Designing a minibinder against an anti-anti-sigma factor

The surface this binder covers is an exposed beta strand, the tryptophan-bearing segment before it, and part of a neighbouring helix. It belongs to an anti-anti-sigma factor from Intrasporangiaceae.

Target sequence: MAQWGGGLVTMTVHERDDGAVVRLGGRLDRRSAADVRAAVGDLLLEAGRPVLLDLEETVIGDSTALGLLVELRRRAQRHGTEVRVVAADDRTVRLLLRARLGALLAAPLRSPRAAERAALDDPALAGTA

Starting binder, 63 residues: DHVTTRPVIDERRNTVTITVEGEDGTRLTQTVPLDPDRPTREALRFRLPGPIVTVVEIYNPPQ

The predicted pose of the binder on its target:
């Protein structure tokens, strides 16, 4: 049997007053990044509003996924809008902070404990190390 | 204002069933085929109560 679930990614989009919420489910990595890039890029052009990423069900699978997040933020800035992460599990928050991508994290996150814990794990953000 | 999405794969039927649930408990379900030999990109539209329109896109990237 082929492995179906290992590469499956879902993207759910719904509109809110503060932007388009994009929920990603599955593994974001070099195999899925191109499809996700295309879909979110199209959304940025259509909506003209902030894109709010919900990564709570997302596994950041490699550095290609991190590069994608950086690219999407830069594209949003060029179009006069923004990309923010509004929900993520603890592992994902720690990964983003260690990759120096803390600017992507919205305040508040849906998991305030994750944001508080991640700040303690990155002393460079807290000043002198 | 929170919408959740739950995919369930049936490997015997080569399908994925997507369930979308709004905060008010409304649940909508759609099933689409997956091709095990080809990348699949599908967009599903769900009409939840209120002004929220939910679109789910499914990607089955190549190995």
């Amino acid at each position: 049997m082929a492995q179906w679930g290992g590469g499956l990614v879902t993207m759910t989009v719904h509109e809110r007053d503060d932007g388009a919420v994009v929920r990603l489910g599955g593994r974001l990595d070099r195999r899925s990044a191109a499809d996700v890039r295309a879909a979110v890029g199209d959304l940025l052009l259509e909506a003209g509003r902030p894109v709010l990423l919900d990564l709570e069900e997302t596994v950041i699978g490699d550095s290609t996924a991190l590069g994608l997040l950086v690219e999407l933020r830069r594209r949003a800035q060029r179009h006069g809008t923004e990309v923010r992460v509004v929900a993520a599990d603890d592992r994902t928050v720690r990964l983003l902070l260690r990759a120096r991508l803390g600017a992507l994290l919205a305040a508040p996150l849906r998991s305030p404990r994750a944001a508080e814990r991640a700040a303690l794990d990155d002393p460079a953000l807290a000043g002198t190390a | 204002d929170h919408v959740t999405t739950r995919p369930v794969i049936d490997e015997r039927r080569n399908t994925v069933t997507i369930t979308v649930e709004g905060e008010d408990g409304t649940r909508l379900t759609q099933t689409v085929p997956l091709d095990p030999d080809r990348p699949t990109r599908e967009a599903l539209r769900f009409r939840l109560p209120g002004p929220i329109v939910t679109v789910v896109e499914i990607y089955n990237p190549p190995q």

At the start, the binder's fifth strand pairs through backbone hydrogen bonds with target V9, M11 and V13, while binder I9, E11, L34 and P36 gather around target W4. All structures and binding changes here are computed, and none has been checked by measurement. Each round makes replacements in the parent, the best design so far.

Problem 1. What does N60->Y, in the loop after the binder's fifth strand, do?

Solution. Predicted binding is about level, so the parent stays. N60 only grazes target W4 and L8, whereas Y60 lies against target G7, R31 and S32 and hydrogen-bonds to G7, R31 and D35. The pose shifts, however, and lost packing at target T12 and H14 may offset these gains.

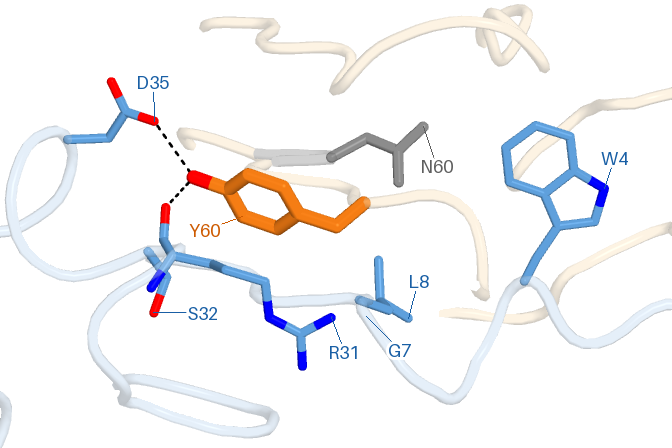
N60->Y near target G7, R31, S32 and D35, with the old side chain gray, the new one orange and target residues blue. Throughout, dashed lines are the polar contacts of just the one model drawn; a bond that most other predictions lack is treated as absent in the text.

Problem 2. How do P7->T and I58->M, in the first and fifth strands, fare together?

Solution. The modelled interface deteriorates, and both are dropped. In the parent, P7 rests on target T10 and I58 on target L8. The variant cannot be placed reliably, so neither replacement can be singled out.

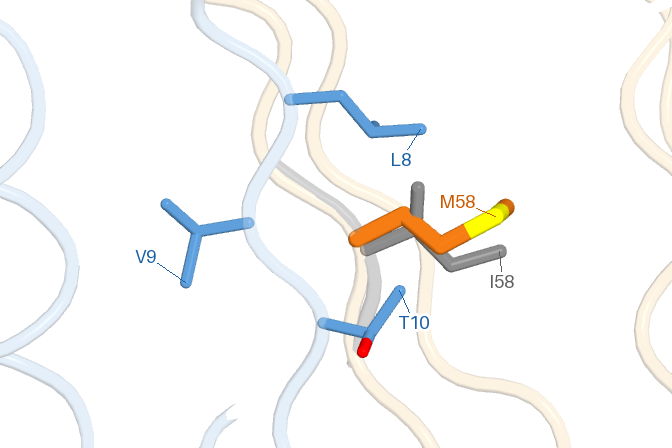
I58->M beside target L8, V9 and T10.

Problem 3. What follows from V56->T in the fifth strand?

Solution. Predicted binding is weaker, so valine stays. V56 packs against target T12. Threonine is similar in shape, but its hydroxyl may be costly to bury, although no dependable pose confirms this.

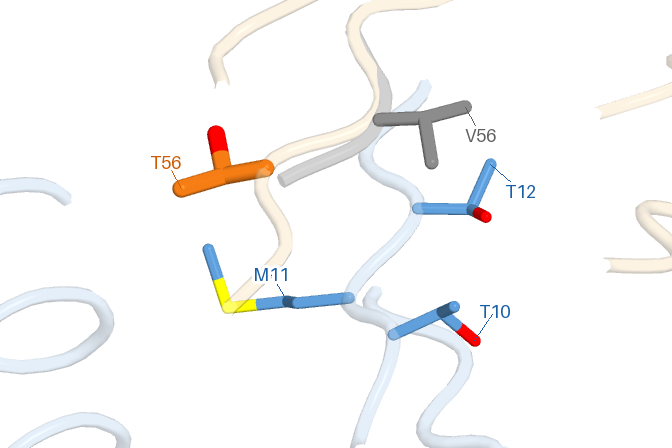
V56->T laid onto the parent's pose, near target T10, M11 and T12.

Problem 4. What about D1->P at the binder's tip with Y59->R in the fifth strand?

Solution. The pair weakens predicted binding and is discarded. D1 makes a backbone hydrogen bond with target H14, while Y59 pairs with target V9 and covers V9 and D35. Arginine might seem a natural partner for that aspartate, but no reliable pose emerges, and either replacement could be responsible.

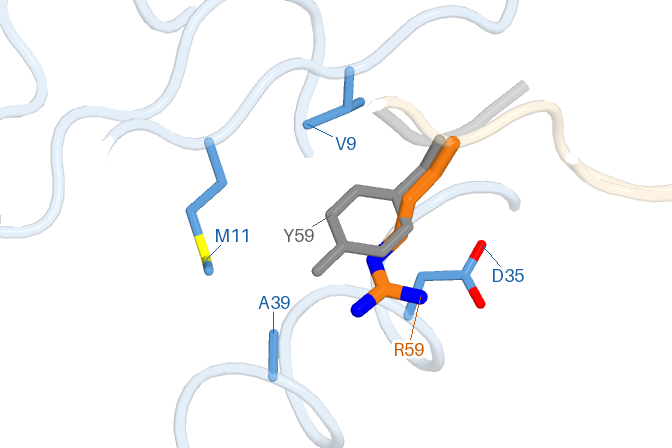
Y59->R near target V9, M11 and D35.

Problem 5. How does V16->Q in the second strand compare?

Solution. The modelled interface gets worse, and V16 is retained. It lightly touches target L8. The variant's placement is uncertain, but a longer, polar side chain may suit this greasy neighbourhood poorly.

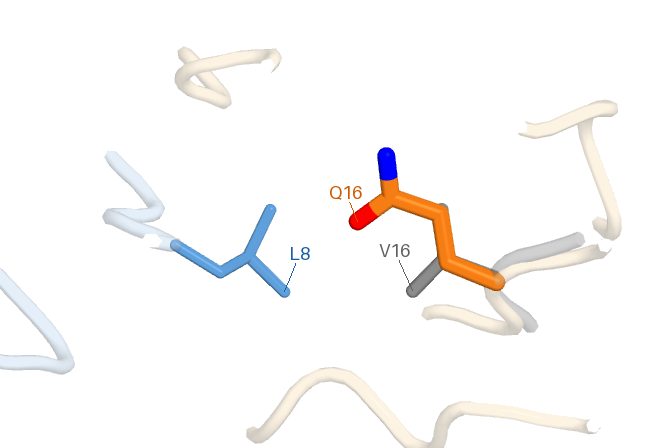
V16->Q laid onto the parent's pose, beside target L8.

Problem 6. What happens with two loop replacements, E11->V and P36->Y?

Solution. Binding is predicted to weaken, so the parent stands. Both original residues lean on target W4, and the variant has no trustworthy pose. Either replacement might disturb the fit around that ring.

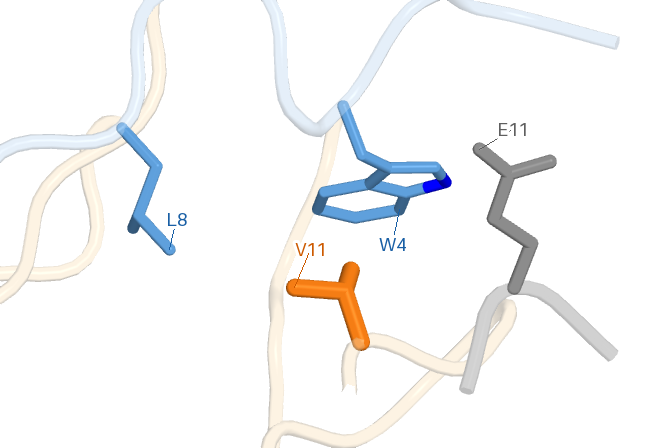
E11->V laid onto the parent's pose, near target W4 and L8.

Problem 7. What does D1->N do at the start of the chain?

Solution. Predicted binding is essentially unchanged, and the parent is kept. D1's hydrogen bond to target H14 involves backbone and may not need a charge. The variant's pose is uncertain, though, so contacts cannot explain the tie.

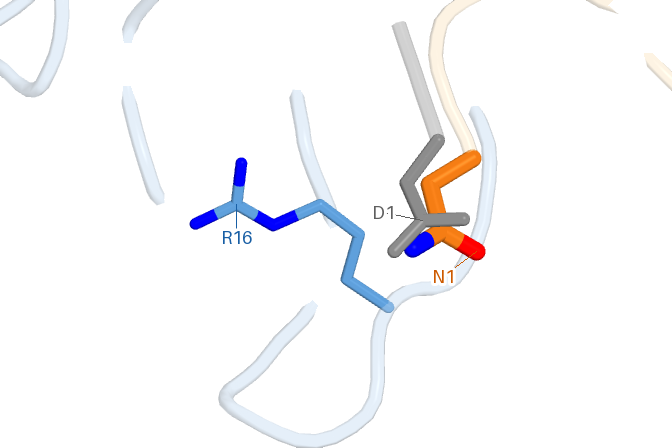
D1->N with target R16.

Problem 8. How does the loop replacement E11->I fare alone?

Solution. The modelled interface deteriorates, so E11 stays. Its contact with target W4 gives way to an unreliable pose. Both variants with a branched hydrophobic residue here lose ground, suggesting that glutamate's flexibility or polarity matters.

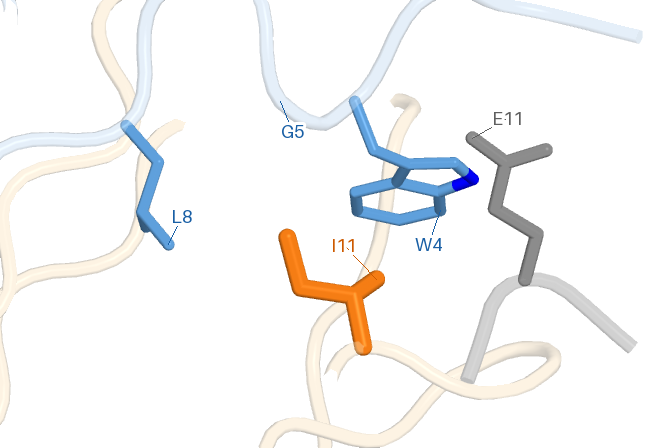
E11->I laid onto the parent's pose, near target W4, G5 and L8.

Problem 9. What comes of N14->R in the second strand?

Solution. Predicted binding is stronger, and this variant becomes the parent. N14 hardly reaches target W4, while R14 packs against it. Arginine's length and flat, charged end plausibly suit an aromatic ring.

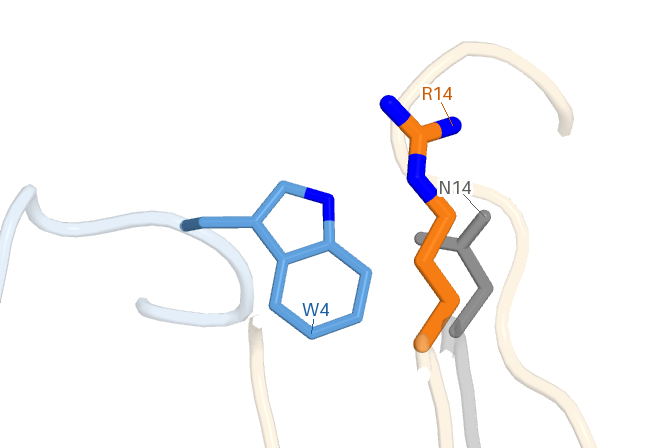
N14->R beside target W4.

Problem 10. What if R14->Q is combined with I52->V in the fifth strand?

Solution. Expected binding is weaker, and neither is kept. In the parent, R14 rests on target W4 and I52 only brushes target H14. Losing arginine is a plausible cause, but paired replacements and an uncertain pose leave that open.

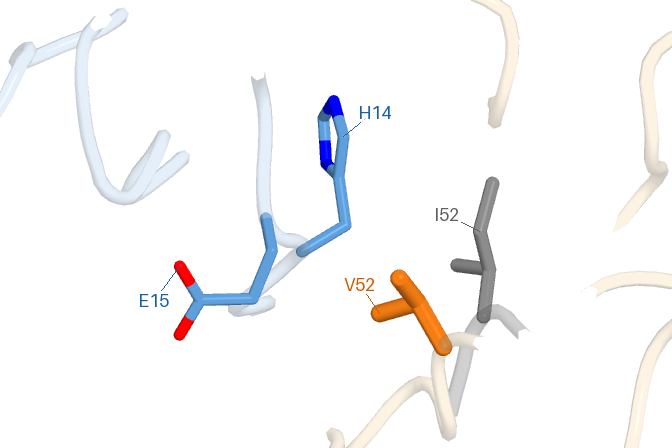
I52->V near target H14 and E15.

Problem 11. How do the fifth-strand neighbours I58->F and Y59->W fare?

Solution. The modelled interface improves greatly, giving a new parent. Previously I58 touched target L8, and Y59 paired with target V9. Now F58 takes over that pairing and the packing on target V9 and D35, while W59 lies against target W4, G7 and L8. The strand has slipped by one residue, with binder T54 replacing V55 opposite target V13. The broad tryptophan ring may favor this alignment, but the credit belongs to the pair.

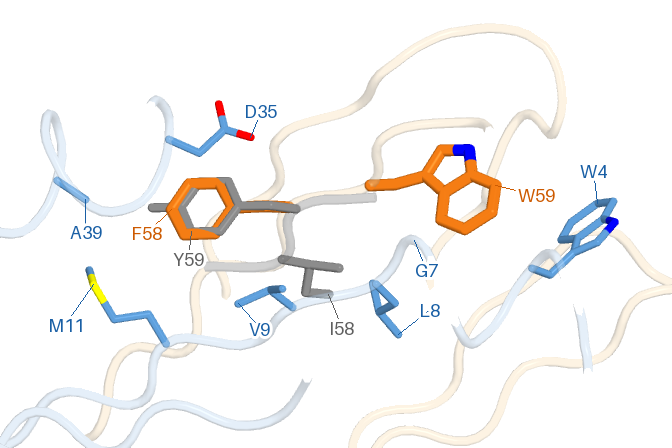
I58->F and Y59->W among target W4, G7, L8, V9 and D35.

Problem 12. What does the loop replacement N60->Y do in this parent?

Solution. Predicted binding strengthens, and Y60 is carried forward. N60 already hydrogen-bonds to target G7 and D35. Tyrosine keeps both bonds and adds packing against target V9, R31 and S32. Unlike in round 1, the strand has already shifted, which may be why the ring now pays off.

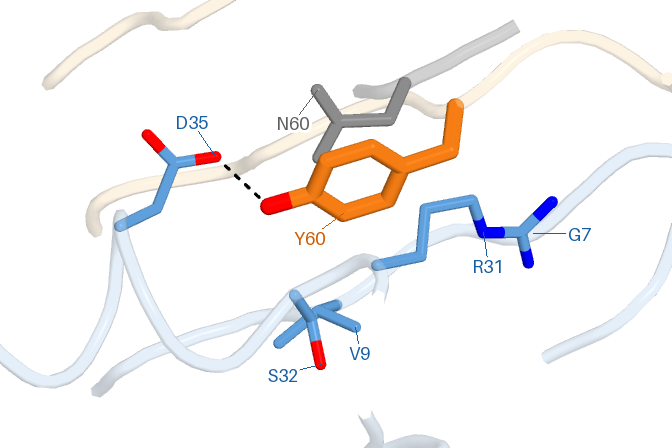
N60->Y near target G7, V9, R31, S32 and D35.

Problem 13. What results from F58->I, restoring the original strand residue?

Solution. The modelled interface deteriorates sharply, so the parent stays. F58 pairs with target V9 and packs against V9 and D35, whereas I58 loses that backbone bond and only skims target L8, V9 and T10. In this setting, the ring seems to help seat the strand.

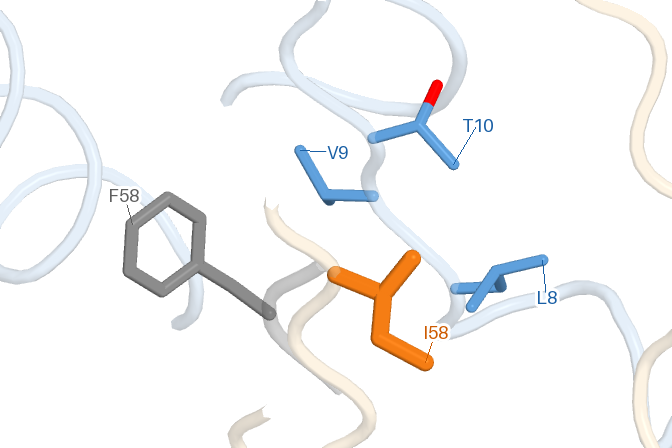
F58->I near target L8, V9 and T10, with the old binder laid onto the new pose.

Problem 14. What about I9->S in the first strand with P62->Q in the tail?

Solution. Predicted binding is far weaker, and both are rejected. I9 packs against target Q3 and W4, but S9 holds no lasting contact. P62 touches target G5 and G6, and Q62 only G5. Lost hydrophobic cover on target W4 is the likelier cause, though it is not tested alone.

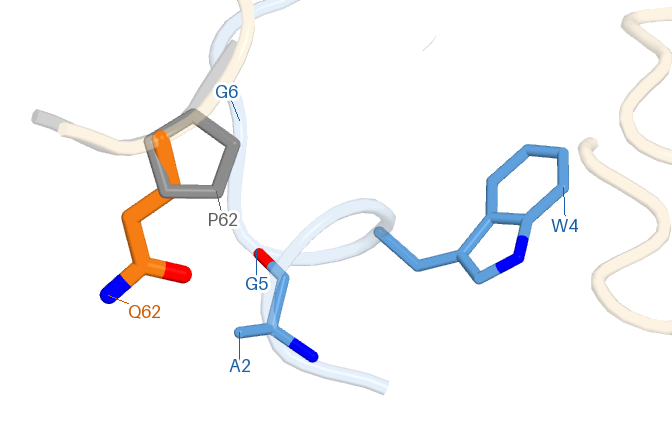
P62->Q near target W4, G5 and G6.

Problem 15. How does the tail replacement P62->S fare?

Solution. The modelled interface holds about steady, and the parent remains. Like glutamine, serine keeps target G5 and loses G6. That contact appears dispensable, which further implicates I9->S in the previous round.

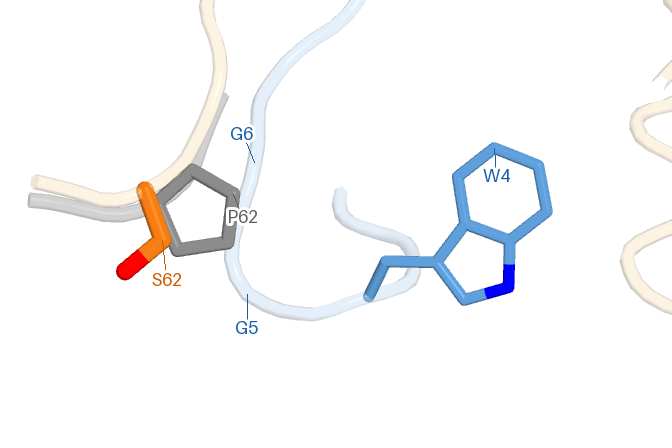
P62->S beside target W4, G5 and G6.

Problem 16. What happens when E57->V accompanies F58->I in the fifth strand?

Solution. Binding is predicted to be stronger, and both are adopted. V57, like E57, makes only glancing contact near target L8 and V9. Yet I58 now keeps the backbone bond to target V9 and packs against M11 and D35, while binder R41 forms a salt bridge with target D35.

That bridge also appears in round 13, so it cannot suffice. Only E57->V separates the two variants, and valine's preference for strands may hold the backbone in position for pairing.

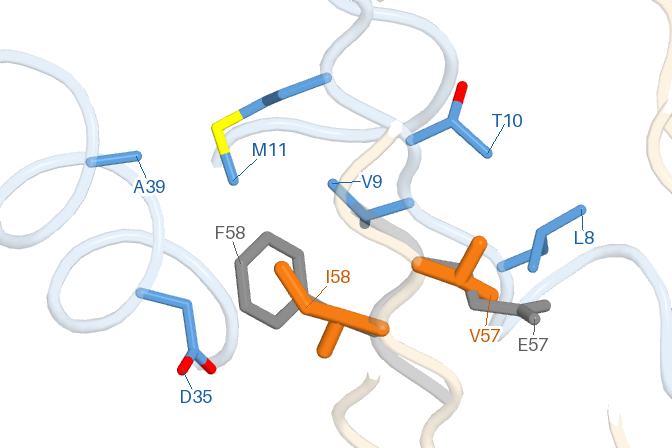
E57->V and F58->I near target L8, V9, M11 and D35.

This last design is the best overall, with far stronger predicted binding than the start. It carries N14->R, E57->V, Y59->W and N60->Y, with isoleucine restored at position 58.

Final binder: DHVTTRPVIDERRRTVTITVEGEDGTRLTQTVPLDPDRPTREALRFRLPGPIVTVVVIWYPPQ

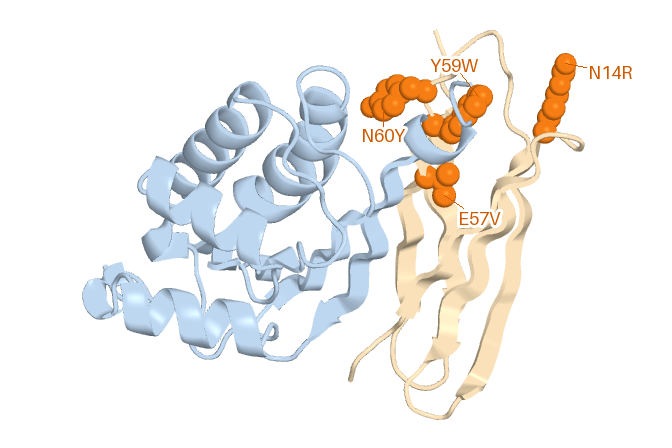
The final complex, with the target pale blue, the binder pale orange and side chains that differ from the start as orange spheres.

The predictions favor a binder that extends the target's sheet, with binder T54, V56, I58 and Y60 bonding to the backbones of target V13, M11, V9 and G7. Position 58 suits a hydrophobic residue chosen together with its neighbour: in this alignment, phenylalanine works beside E57, while isoleucine works beside V57.

They also favor surrounding target W4 with hydrophobic I9, flexible E11, long R14 and aromatic W59. Once the strand is aligned, tyrosine at binder position 60 supplies both packing and hydrogen bonding around target R31, S32 and D35.

Binder positions 1 and 62 appear more tolerant. The predictions argue against polar replacements at binder V16, V56 and probably I9, against branched hydrophobic ones at E11, and against assuming that a replacement behaves alike in every parent.